Designing an antibody Fv against 4-oxalocrotonate tautomerase

The site on this bacterial protein mixes helix, strand and loop, with oily side chains beside acidic ones. A binder must cover the nonpolar patches without stranding charges or backbone groups that water would otherwise satisfy. All structures and changes in binding described here are computed; none is measured.

Target: MTTLNITYNGLSTDVPLERETRLTDADVRRIAVELLAPVQTDTFQHYVVDRFHAPGGGERIYLRPKVPFGA

Starting design: VH: QVQLVQSGAEVKKPGSSVKVSCKASGGIFSIFVYSWVRQAPGQGLEWMGGISVDSGTANYAQKFQGRVTITADESTSTAYMELSSLRSEDTAVYYCARGPRVKTRRNPYYYYRINIWGQGTTVTVSS VL: QSALTQPASVSASPGQSITISCTGTSSDIGRYDAVSWYQQHPGKAPKLLIFDVSNRPSGVSHRFSGSKSGNTASLTISGLQAEDEADYYCASSADDDSLVFGTGTKVTVL

This is the structural model for those sequences.
Amino acid sequence: MTTLNITYNGLSTDVPLERETRLTDADVRRIAVELLAPVQTDTFQHYVVDRFHAPGGGERIYLRPKVPFGA
Amino acid sequence: QVQLVQSGAEVKKPGSSVKVSCKASGGIFSIFVYSWVRQAPGQGLEWMGGISVDSGTANYAQKFQGRVTITADESTSTAYMELSSLRSEDTAVYYCARGPRVKTRRNPYYYYRINIWGQGTTVTVSS
Amino acid sequence: QSALTQPASVSASPGQSITISCTGTSSDIGRYDAVSWYQQHPGKAPKLLIFDVSNRPSGVSHRFSGSKSGNTASLTISGLQAEDEADYYCASSADDDSLVFGTGTKVTVL
């Protein structure tokens, strides 16, 4: 099972994917646009996509804002 | 951009069935819940049911249980609603709609909502 | 599941603010922070205005705001404009994975 987590405007949202689905970084950003309906479709272009495997199996995919270096 | 395009208007006799299609263009078809909502003339919106394409599980409002069947075809990115044993009171505009099934930290239960609507399909049931 | 209760109509003059109530139960509005609001102009499909109680999708005017207290959600339209004349529906997730719509409110701009 894959879980997509999206962080936007301080809200963290889990989207469960019950099937084995391969999502590209572009797919992840497109899902976020559809989920959050931003004014611009490139809202998430500079967000970071991080992928992790859970200890019990499955995958977690995070879409979250880029943290500025040296900030 | 995502659009939901529904099949054309239908005129049906009482006792027959109607099957309405809803083709999604753009976006990822398999991760959303596709809902069917109807609106009789001069009336409000009424949820009929929906299907989670990811799990293949359909859920129906109690009022329509036994008369409605909701399916999805991933190969064509198309959702379907079939309503049987039509009566004159089934005359309505039938909308397909889609939205995510999600969970947040503030809400410990999964829920879903509707983000995008199709243009509607008018079904008229008359003798 | 009964429909969520809304007033049948609300009217006000341009520039005024109105509030539309949406009352449900502890099995829908009271349990889920999942209230949505939809605007529907005559002959058109509904349009999402508010999701998750108070969130505006991009492109929706800041004149629309949502809130919830207990089993009652509210949509506020400030600075009422002629194009706001439409029908407005609330919706909430409910137990058993159902979705419940409100009865609808016709807004008239005087």
């Amino acid at each position: 099972m894959t879980t997509l987590n999206i962080t936007y405007n301080g809200l963290s949202t889990d989207v469960p994917l019950e099937r084995e689905t391969r999502l590209t970084d572009a797919d992840v950003r497109r899902i976020a646009v559809e989920l959050l309906a931003p004014v611009q479709t490139d809202t998430f272009q500079h967000y970071v996509v991080d992928r992790f495997h859970a200890p019990g199996g499955g995958e977690r995919i995070y879409l979250r804002p880029k943290v500025p270096f040296g900030a | 951009q995502v659009q939901l395009v529904q099949s054309g208007a239908e005129v049906k006799k009482p006792g027959s069935s109607v099957k309405v299609s809803c083709k999604a263009s753009g976006g990822i078809f398999s991760i959303f819940v596709y809902s069917w909502v109807r609106q009789a003339p001069g009336q409000g919106l009424e949820w009929m049911g929906g299907i989670s394409v990811d799990s293949g599980t359909a859920n129906y409002a109690q009022k329509f249980q036994g008369r409605v069947t909701i399916t999805a075809d991933e190969s064509t990115s198309t959702a379907y609603m079939e309503l049987s044993s039509l009566r004159s009171e089934d005359t309505a505009v039938y909308y397909c709609a889609r939205g995510p099934r999600v969970k947040t930290r503030r809400n410990p239960y999964y829920y879903y909502r509707i983000n995008i609507w199709g243009q509607g399909t008018t079904v008229t049931v008359s003798s | 599941q009964s429909a969520l209760t809304q007033p049948a109509s609300v009217s006000a003059s341009p520039g005024q603010s109105i509030t539309i109530s949406c009352t449900g139960t502890s099995s829908d509005i009271g349990r889920y922070d999942a209230v949505s609001w939809y605007q529907q102009h005559p002959g058109k499909a509904p349009k999402l205005l508010i999701f998750d109680v108070s969130n505006r999708p991009s492109g929706v005017s800041h004149r629309f705001s949502g809130s919830k207290s207990g089993n009652t959600a509210s949509l506020t339209i400030s600075g009422l404009q002629a194009e706001d004349e439409a029908d407005y529906y609330c919706a909430s997730s409910a137990d058993d994975d159902s979705l419940v719509f409100g009865t609808g409110t016709k807004v008239t701009v005087l």

Binder residues carry VH or VL and are numbered sequentially along each chain. All others belong to the target. Each trial is compared with the working design, the best so far.

Trial 1. Problem: Is leucine in place of both VH Ile31 and VH Ser55 harmful or helpful? Solution: Neither, the prediction says. VH Leu31 covers Leu17 and Ile31 as isoleucine does. VH Leu55 settles against Glu18, but VH Asp54 stops packing on Arg19. Neither mutation is kept.

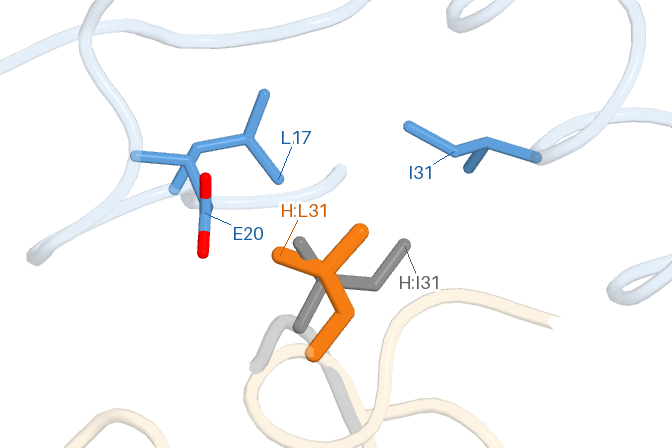
Leucine in place of VH Ile31 near Leu17, Glu20 and Ile31, with the old side chain gray, the new orange and the target blue. Dashes in these pictures mark polar contacts in a single prediction; the text counts only contacts that most of the models share.

Trial 2. Problem: Does serine in place of VH Lys103 strengthen the hold on the target? Solution: No, predicted binding stays roughly level. The hydrogen bond to Asp14 joins backbone to backbone, so serine preserves it. VH Asp54 gains a salt bridge to Arg19, while VH Arg113 releases the Leu35 backbone. Lysine stays.

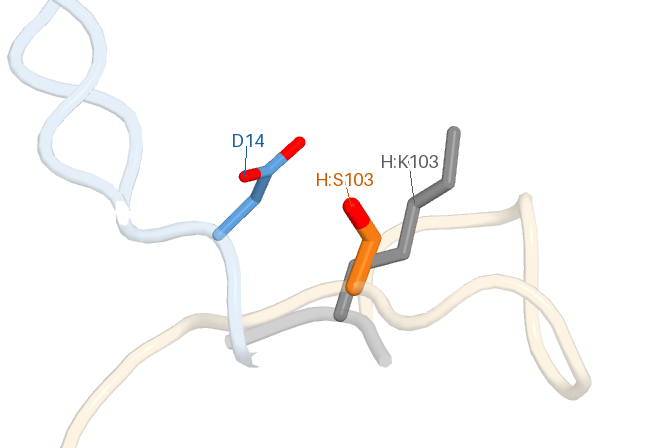
Serine in place of VH Lys103, beside Asp14.

Trial 3. Problem: Lysine in place of VH Gly27, with isoleucine in place of VH Tyr110, makes a better binder. Agree or disagree? Solution: Disagree; it is predicted to bind worse. The glycine grazes Arg30 and Glu34, and the tyrosine rests on Pro16. The variant cannot be placed reliably, leaving the cause open, and is dropped.

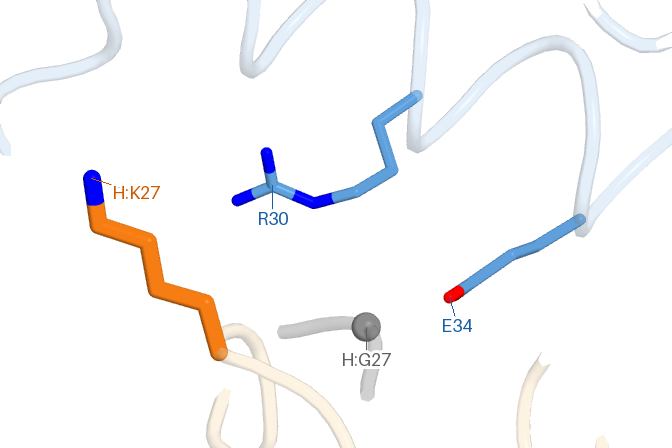
Lysine in place of VH Gly27, overlaid on the earlier pose near Arg30 and Glu34.

Trial 4. Problem: With tyrosine in place of VL Phe51, does the binder become less sticky? Solution: No, it is about equally sticky in the model. Phenylalanine hardly reaches Leu36, whereas tyrosine packs against it and hydrogen-bonds to its backbone. These contacts bring no clear gain, and phenylalanine stays.

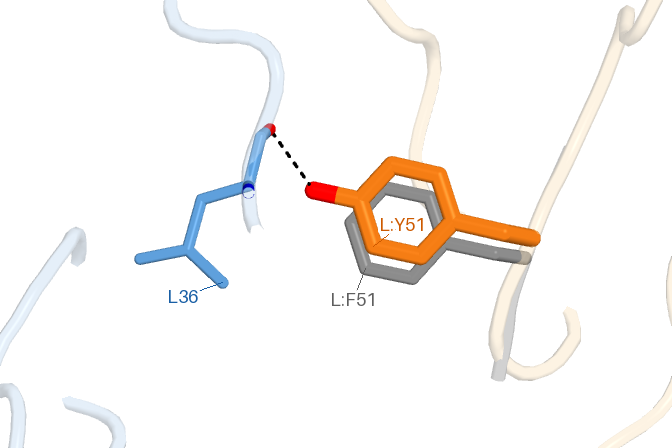
Tyrosine in place of VL Phe51, beside Leu36.

Trial 5. Problem: Is glutamate in place of VH Lys103 harmful or helpful? Solution: Harmful, by prediction, so it is dropped. The variant's pose is uncertain, but lysine and serine both pair with the backbone of Asp14, so an acid here may be repelled by that aspartate.

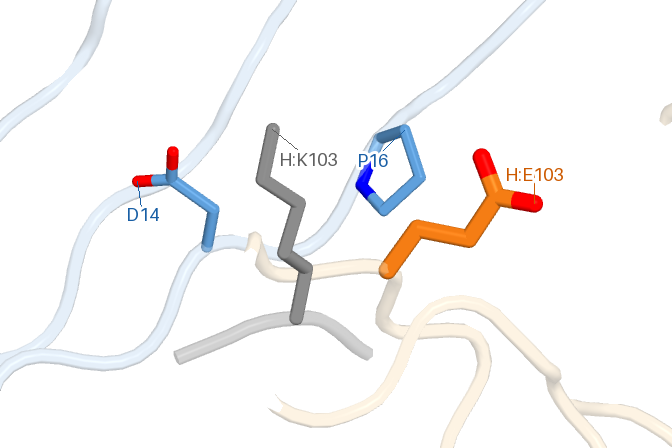
Glutamate in place of VH Lys103, overlaid on the earlier pose near Asp14 and Pro16.

Trial 6. Problem: Does tyrosine in place of VH Arg101, with phenylalanine in place of VL Asp52, strengthen binding? Solution: No, predicted binding weakens. The arginine skims Asp14 through Pro16 and Glu18, while the aspartate has no lasting contact. Without a dependable pose, contacts cannot explain the loss. Both mutations are discarded.

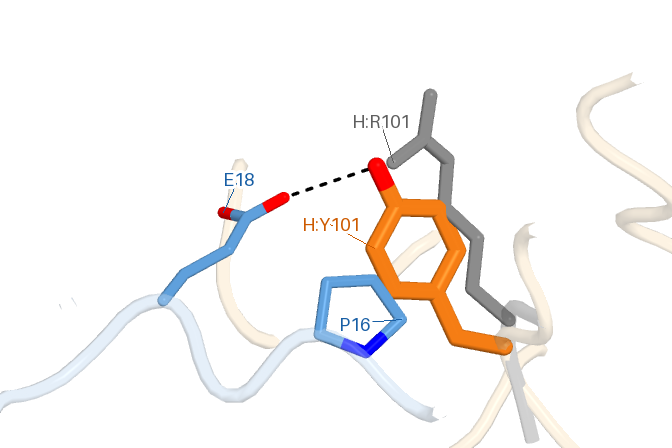
Tyrosine in place of VH Arg101, near Pro16 and Glu18.

Trial 7. Problem: Tyrosine in place of VH Ile28, with valine in place of VL Phe51, improves the binder. Agree or disagree? Solution: Disagree; modelled binding is worse, and both are dropped. The isoleucine fits against Asp27 and Ile31, where a ring may be too bulky, and valine may fall short of Leu36. With the pose in doubt, both ideas are tentative.

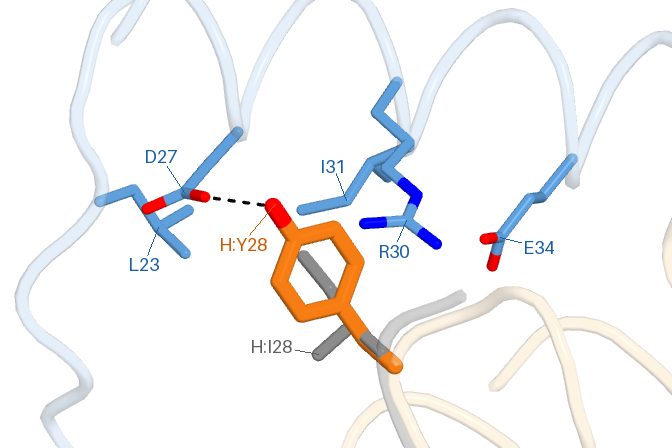
Tyrosine in place of VH Ile28, near Leu23, Asp27, Arg30, Ile31 and Glu34.

Trial 8. Problem: With asparagine in place of VH Asp54 and serine in place of VH Arg105, is the binder less sticky? Solution: No, it is predicted to be stickier, and both enter the working design. Asparagine keeps the hydrogen bonds to the Glu18 and Arg19 backbone, adds one to Pro16, and removes a negative charge near Glu18. Where arginine only brushes Ser12, serine pairs with its backbone, and VH Arg106 now meets Leu11. Either mutation could supply the gain.

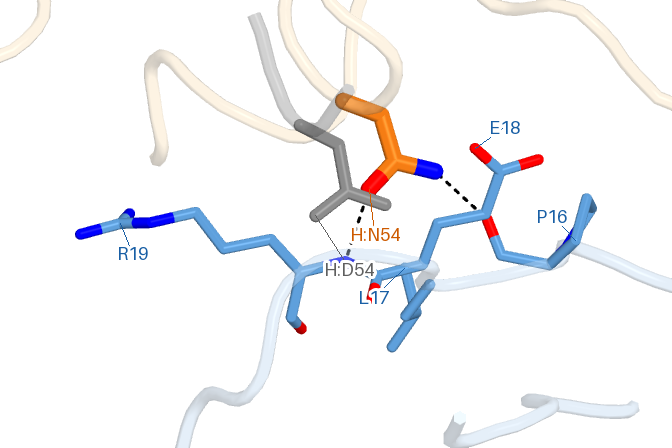
Asparagine in place of VH Asp54, beside Pro16, Leu17, Glu18 and Arg19.

Trial 9. Problem: Is serine in place of VH Asn107 harmful or helpful? Solution: Neither, as computed. Neither side chain holds the target steadily, and the loss of packing between VH Thr104 and Thr13 seems to cost little. Asparagine stays.

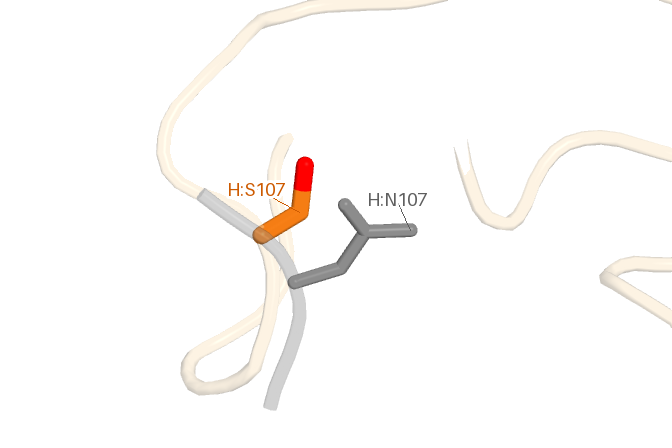
Serine in place of VH Asn107, with no target residue close enough to draw.

Trial 10. Problem: Does tryptophan in place of VH Phe32, with serine in place of VH Lys103, strengthen binding? Solution: Yes, the model says, and both are kept. Tryptophan lies on Glu34 and Leu35 as phenylalanine does, and serine retains the Asp14 backbone bond. Serine alone changes little in trial 2, so the broader ring may be responsible, though the background differs.

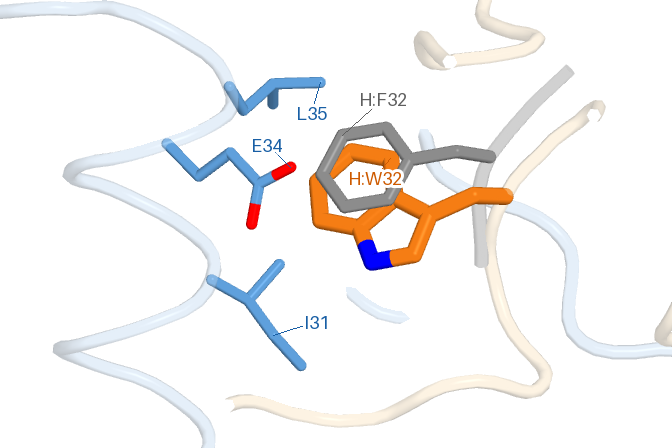
Tryptophan in place of VH Phe32, near Ile31, Glu34 and Leu35.

Trial 11. Problem: Asparagine in place of VH Thr104, with tryptophan in place of VL Ser58, makes a better binder. Agree or disagree? Solution: Disagree; predicted binding is worse, and neither is kept. Asparagine adds Leu11 to threonine's Thr13 contact. Tryptophan reaches Gln40, but shifts serine's backbone pairing from Ala37 to Pro38 and loses its hydrogen bond to Val39. VH Asn54 also releases the Arg19 backbone. Extra packing may not repay the lost bonds.

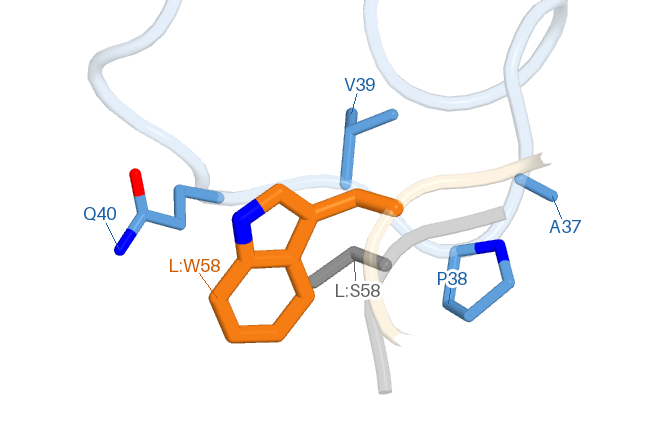
Tryptophan in place of VL Ser58, beside Ala37, Pro38, Val39 and Gln40.

Trial 12. Problem: With arginine in place of VH Trp32 and histidine in place of VH Val102, is the binder less sticky? Solution: Yes, far less by prediction, so both are rejected. Polar groups replace the ring on Glu34 and Leu35 and the valine on Thr13. Lost nonpolar packing is plausible, but no trustworthy pose confirms it.

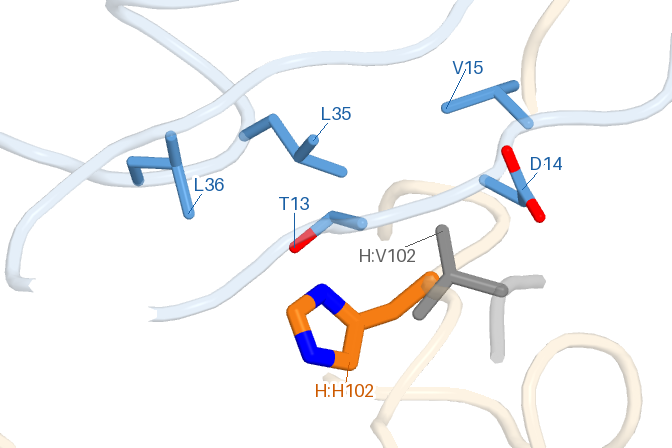
Histidine in place of VH Val102, overlaid on the earlier pose near Thr13, Asp14, Val15, Leu35 and Leu36.

Trial 13. Problem: Is asparagine in place of VH Trp32, with glycine in place of VH Arg101, harmful or helpful? Solution: Very harmful in the model, and both are dropped. Asparagine probably covers less of Glu34 and Leu35, while glycine may loosen the loop beside Asp14 through Pro16. The pose is unreliable and the two effects are inseparable.

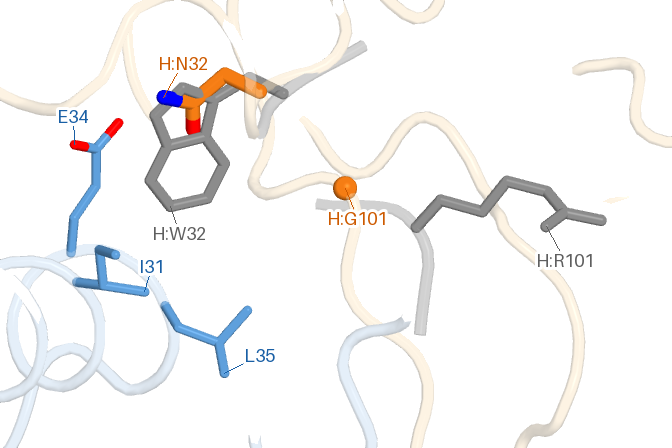
Asparagine in place of VH Trp32 and glycine in place of VH Arg101, overlaid on the earlier pose near Ile31, Glu34 and Leu35.

Trial 14. Problem: Does tyrosine in place of VL Phe51 strengthen the present working design's hold? Solution: Yes, predicted binding improves, and tyrosine is kept. Phenylalanine now packs on Leu36, and tyrosine adds a hydrogen bond to its backbone. The same bond forms in trial 4 without benefit, so its value seems to depend on the surrounding interface.

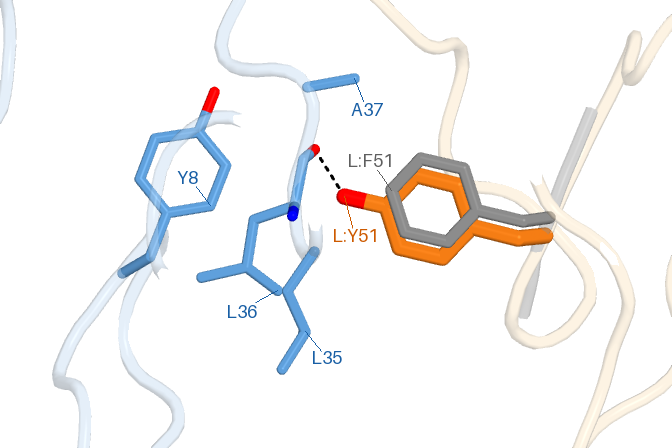
Tyrosine in place of VL Phe51, near Tyr8, Leu35, Leu36 and Ala37.

Trial 15. Problem: Tryptophan in place of VH Ile28, with arginine in place of VH Asn115, improves the binder. Agree or disagree? Solution: Disagree; it is predicted to bind far worse, and both are discarded. Tryptophan adds Arg30 to the Asp27 and Ile31 contacts. Arginine keeps asparagine's bond to the Glu34 backbone but loses that to Leu35. Contacts with Glu20 appear as VH Asn54 releases Glu18 and Thr21, suggesting that added bulk displaces the binder.

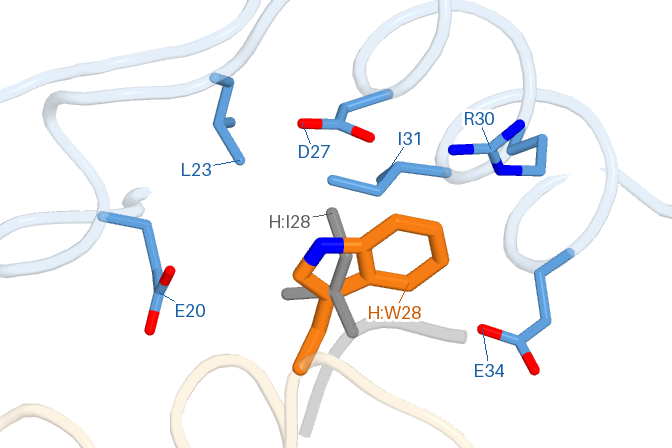
Tryptophan in place of VH Ile28, near Glu20, Leu23, Asp27, Arg30, Ile31 and Glu34.

Trial 16. Problem: With phenylalanine in place of VH Asn115, is the binder less sticky? Solution: Yes, much less, as modelled, so asparagine stays. The ring packs on Glu34, Leu35 and Leu36 but cannot replace the amide's hydrogen bonds, probably leaving backbone carbonyls covered and unpaired. VH Val102 also slips off Asp14 and Val15.

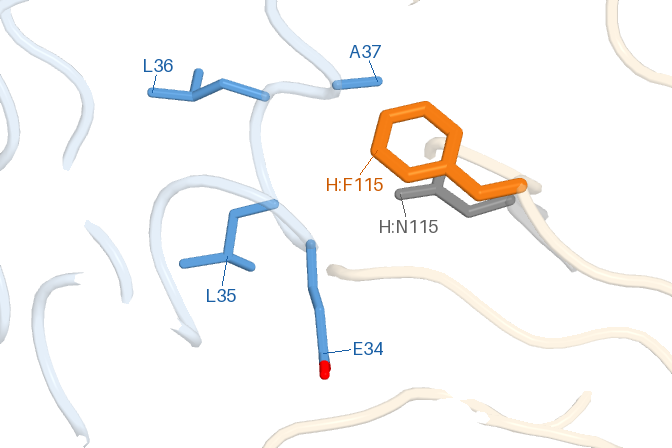
Phenylalanine in place of VH Asn115, beside Glu34, Leu35, Leu36 and Ala37.

Trial 17. Problem: Is valine in place of VH Ile31, with glutamine in place of VL Asn55, harmful or helpful? Solution: Helpful, the prediction says, and both are kept. Valine gives up Leu17 but holds the target's Ile31, which VH Trp32 now also reaches. Glutamine, longer than asparagine, makes a new hydrogen bond to Asn9. The credit cannot be divided.

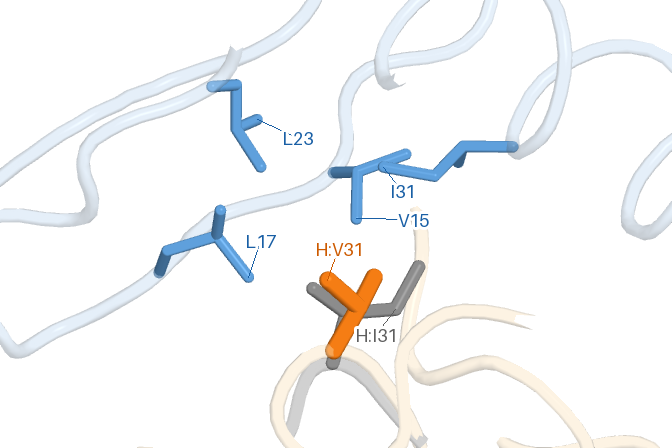
Valine in place of VH Ile31, near the target's Val15, Leu17, Leu23 and Ile31.

Trial 18. Problem: Does leucine in place of VH Trp32, with glutamate in place of VL Gln55, strengthen binding? Solution: No, predicted binding becomes far weaker, and both are rejected. Leucine keeps Glu34 but loses Ile31 and Leu35. Glutamate lacks the amide's hydrogen-bond donor and only grazes Asn9. Either loss could matter.

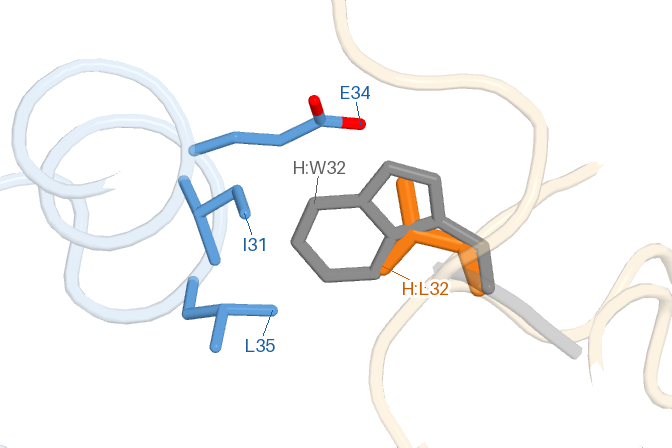
Leucine in place of VH Trp32, near Ile31, Glu34 and Leu35.

The best design overall comes from trial 17. Its modelled interface is confident, and it is predicted to bind far better than the start.

Final design: VH: QVQLVQSGAEVKKPGSSVKVSCKASGGIFSVWVYSWVRQAPGQGLEWMGGISVNSGTANYAQKFQGRVTITADESTSTAYMELSSLRSEDTAVYYCARGPRVSTSRNPYYYYRINIWGQGTTVTVSS VL: QSALTQPASVSASPGQSITISCTGTSSDIGRYDAVSWYQQHPGKAPKLLIYDVSQRPSGVSHRFSGSKSGNTASLTISGLQAEDEADYYCASSADDDSLVFGTGTKVTVL

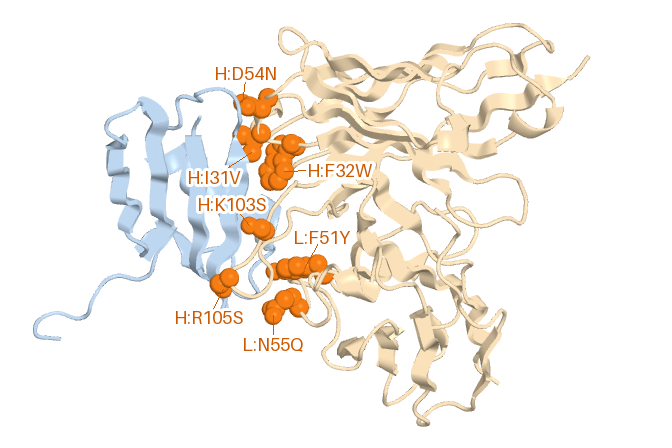
The final complex, target pale blue and binder pale orange, with side chains that differ from the start as orange spheres.

For this target, the predictions favor nonpolar cover on the helix and compact polar residues along exposed backbone. The helix takes a broad aromatic at VH 32 over Ile31, Glu34 and Leu35, with smaller aliphatic residues at VH 28 and VH 31. Near its end, asparagine at VH 115 and tyrosine at VL 51 bond to the backbone. Salt bridges from VH Arg98 to Glu34 and VH Glu74 to Arg19 appear in both starting and final designs, though untested.

Elsewhere, the favored design has serines at VH 103 and VH 105 along the Ser12 to Asp14 strand, beside VH Val102. Neutral amides at VH 54 and VL 55 meet the Glu18 to Arg19 backbone and Asn9, and a small serine at VL 58 pairs with Ala37.

The clearest things to avoid are glutamate at VH 103 and phenylalanine at VH 115. Paired mutations also caution against rings at VH 28 or VL 58, nonaromatic residues at VH 32, and an acid at VL 55.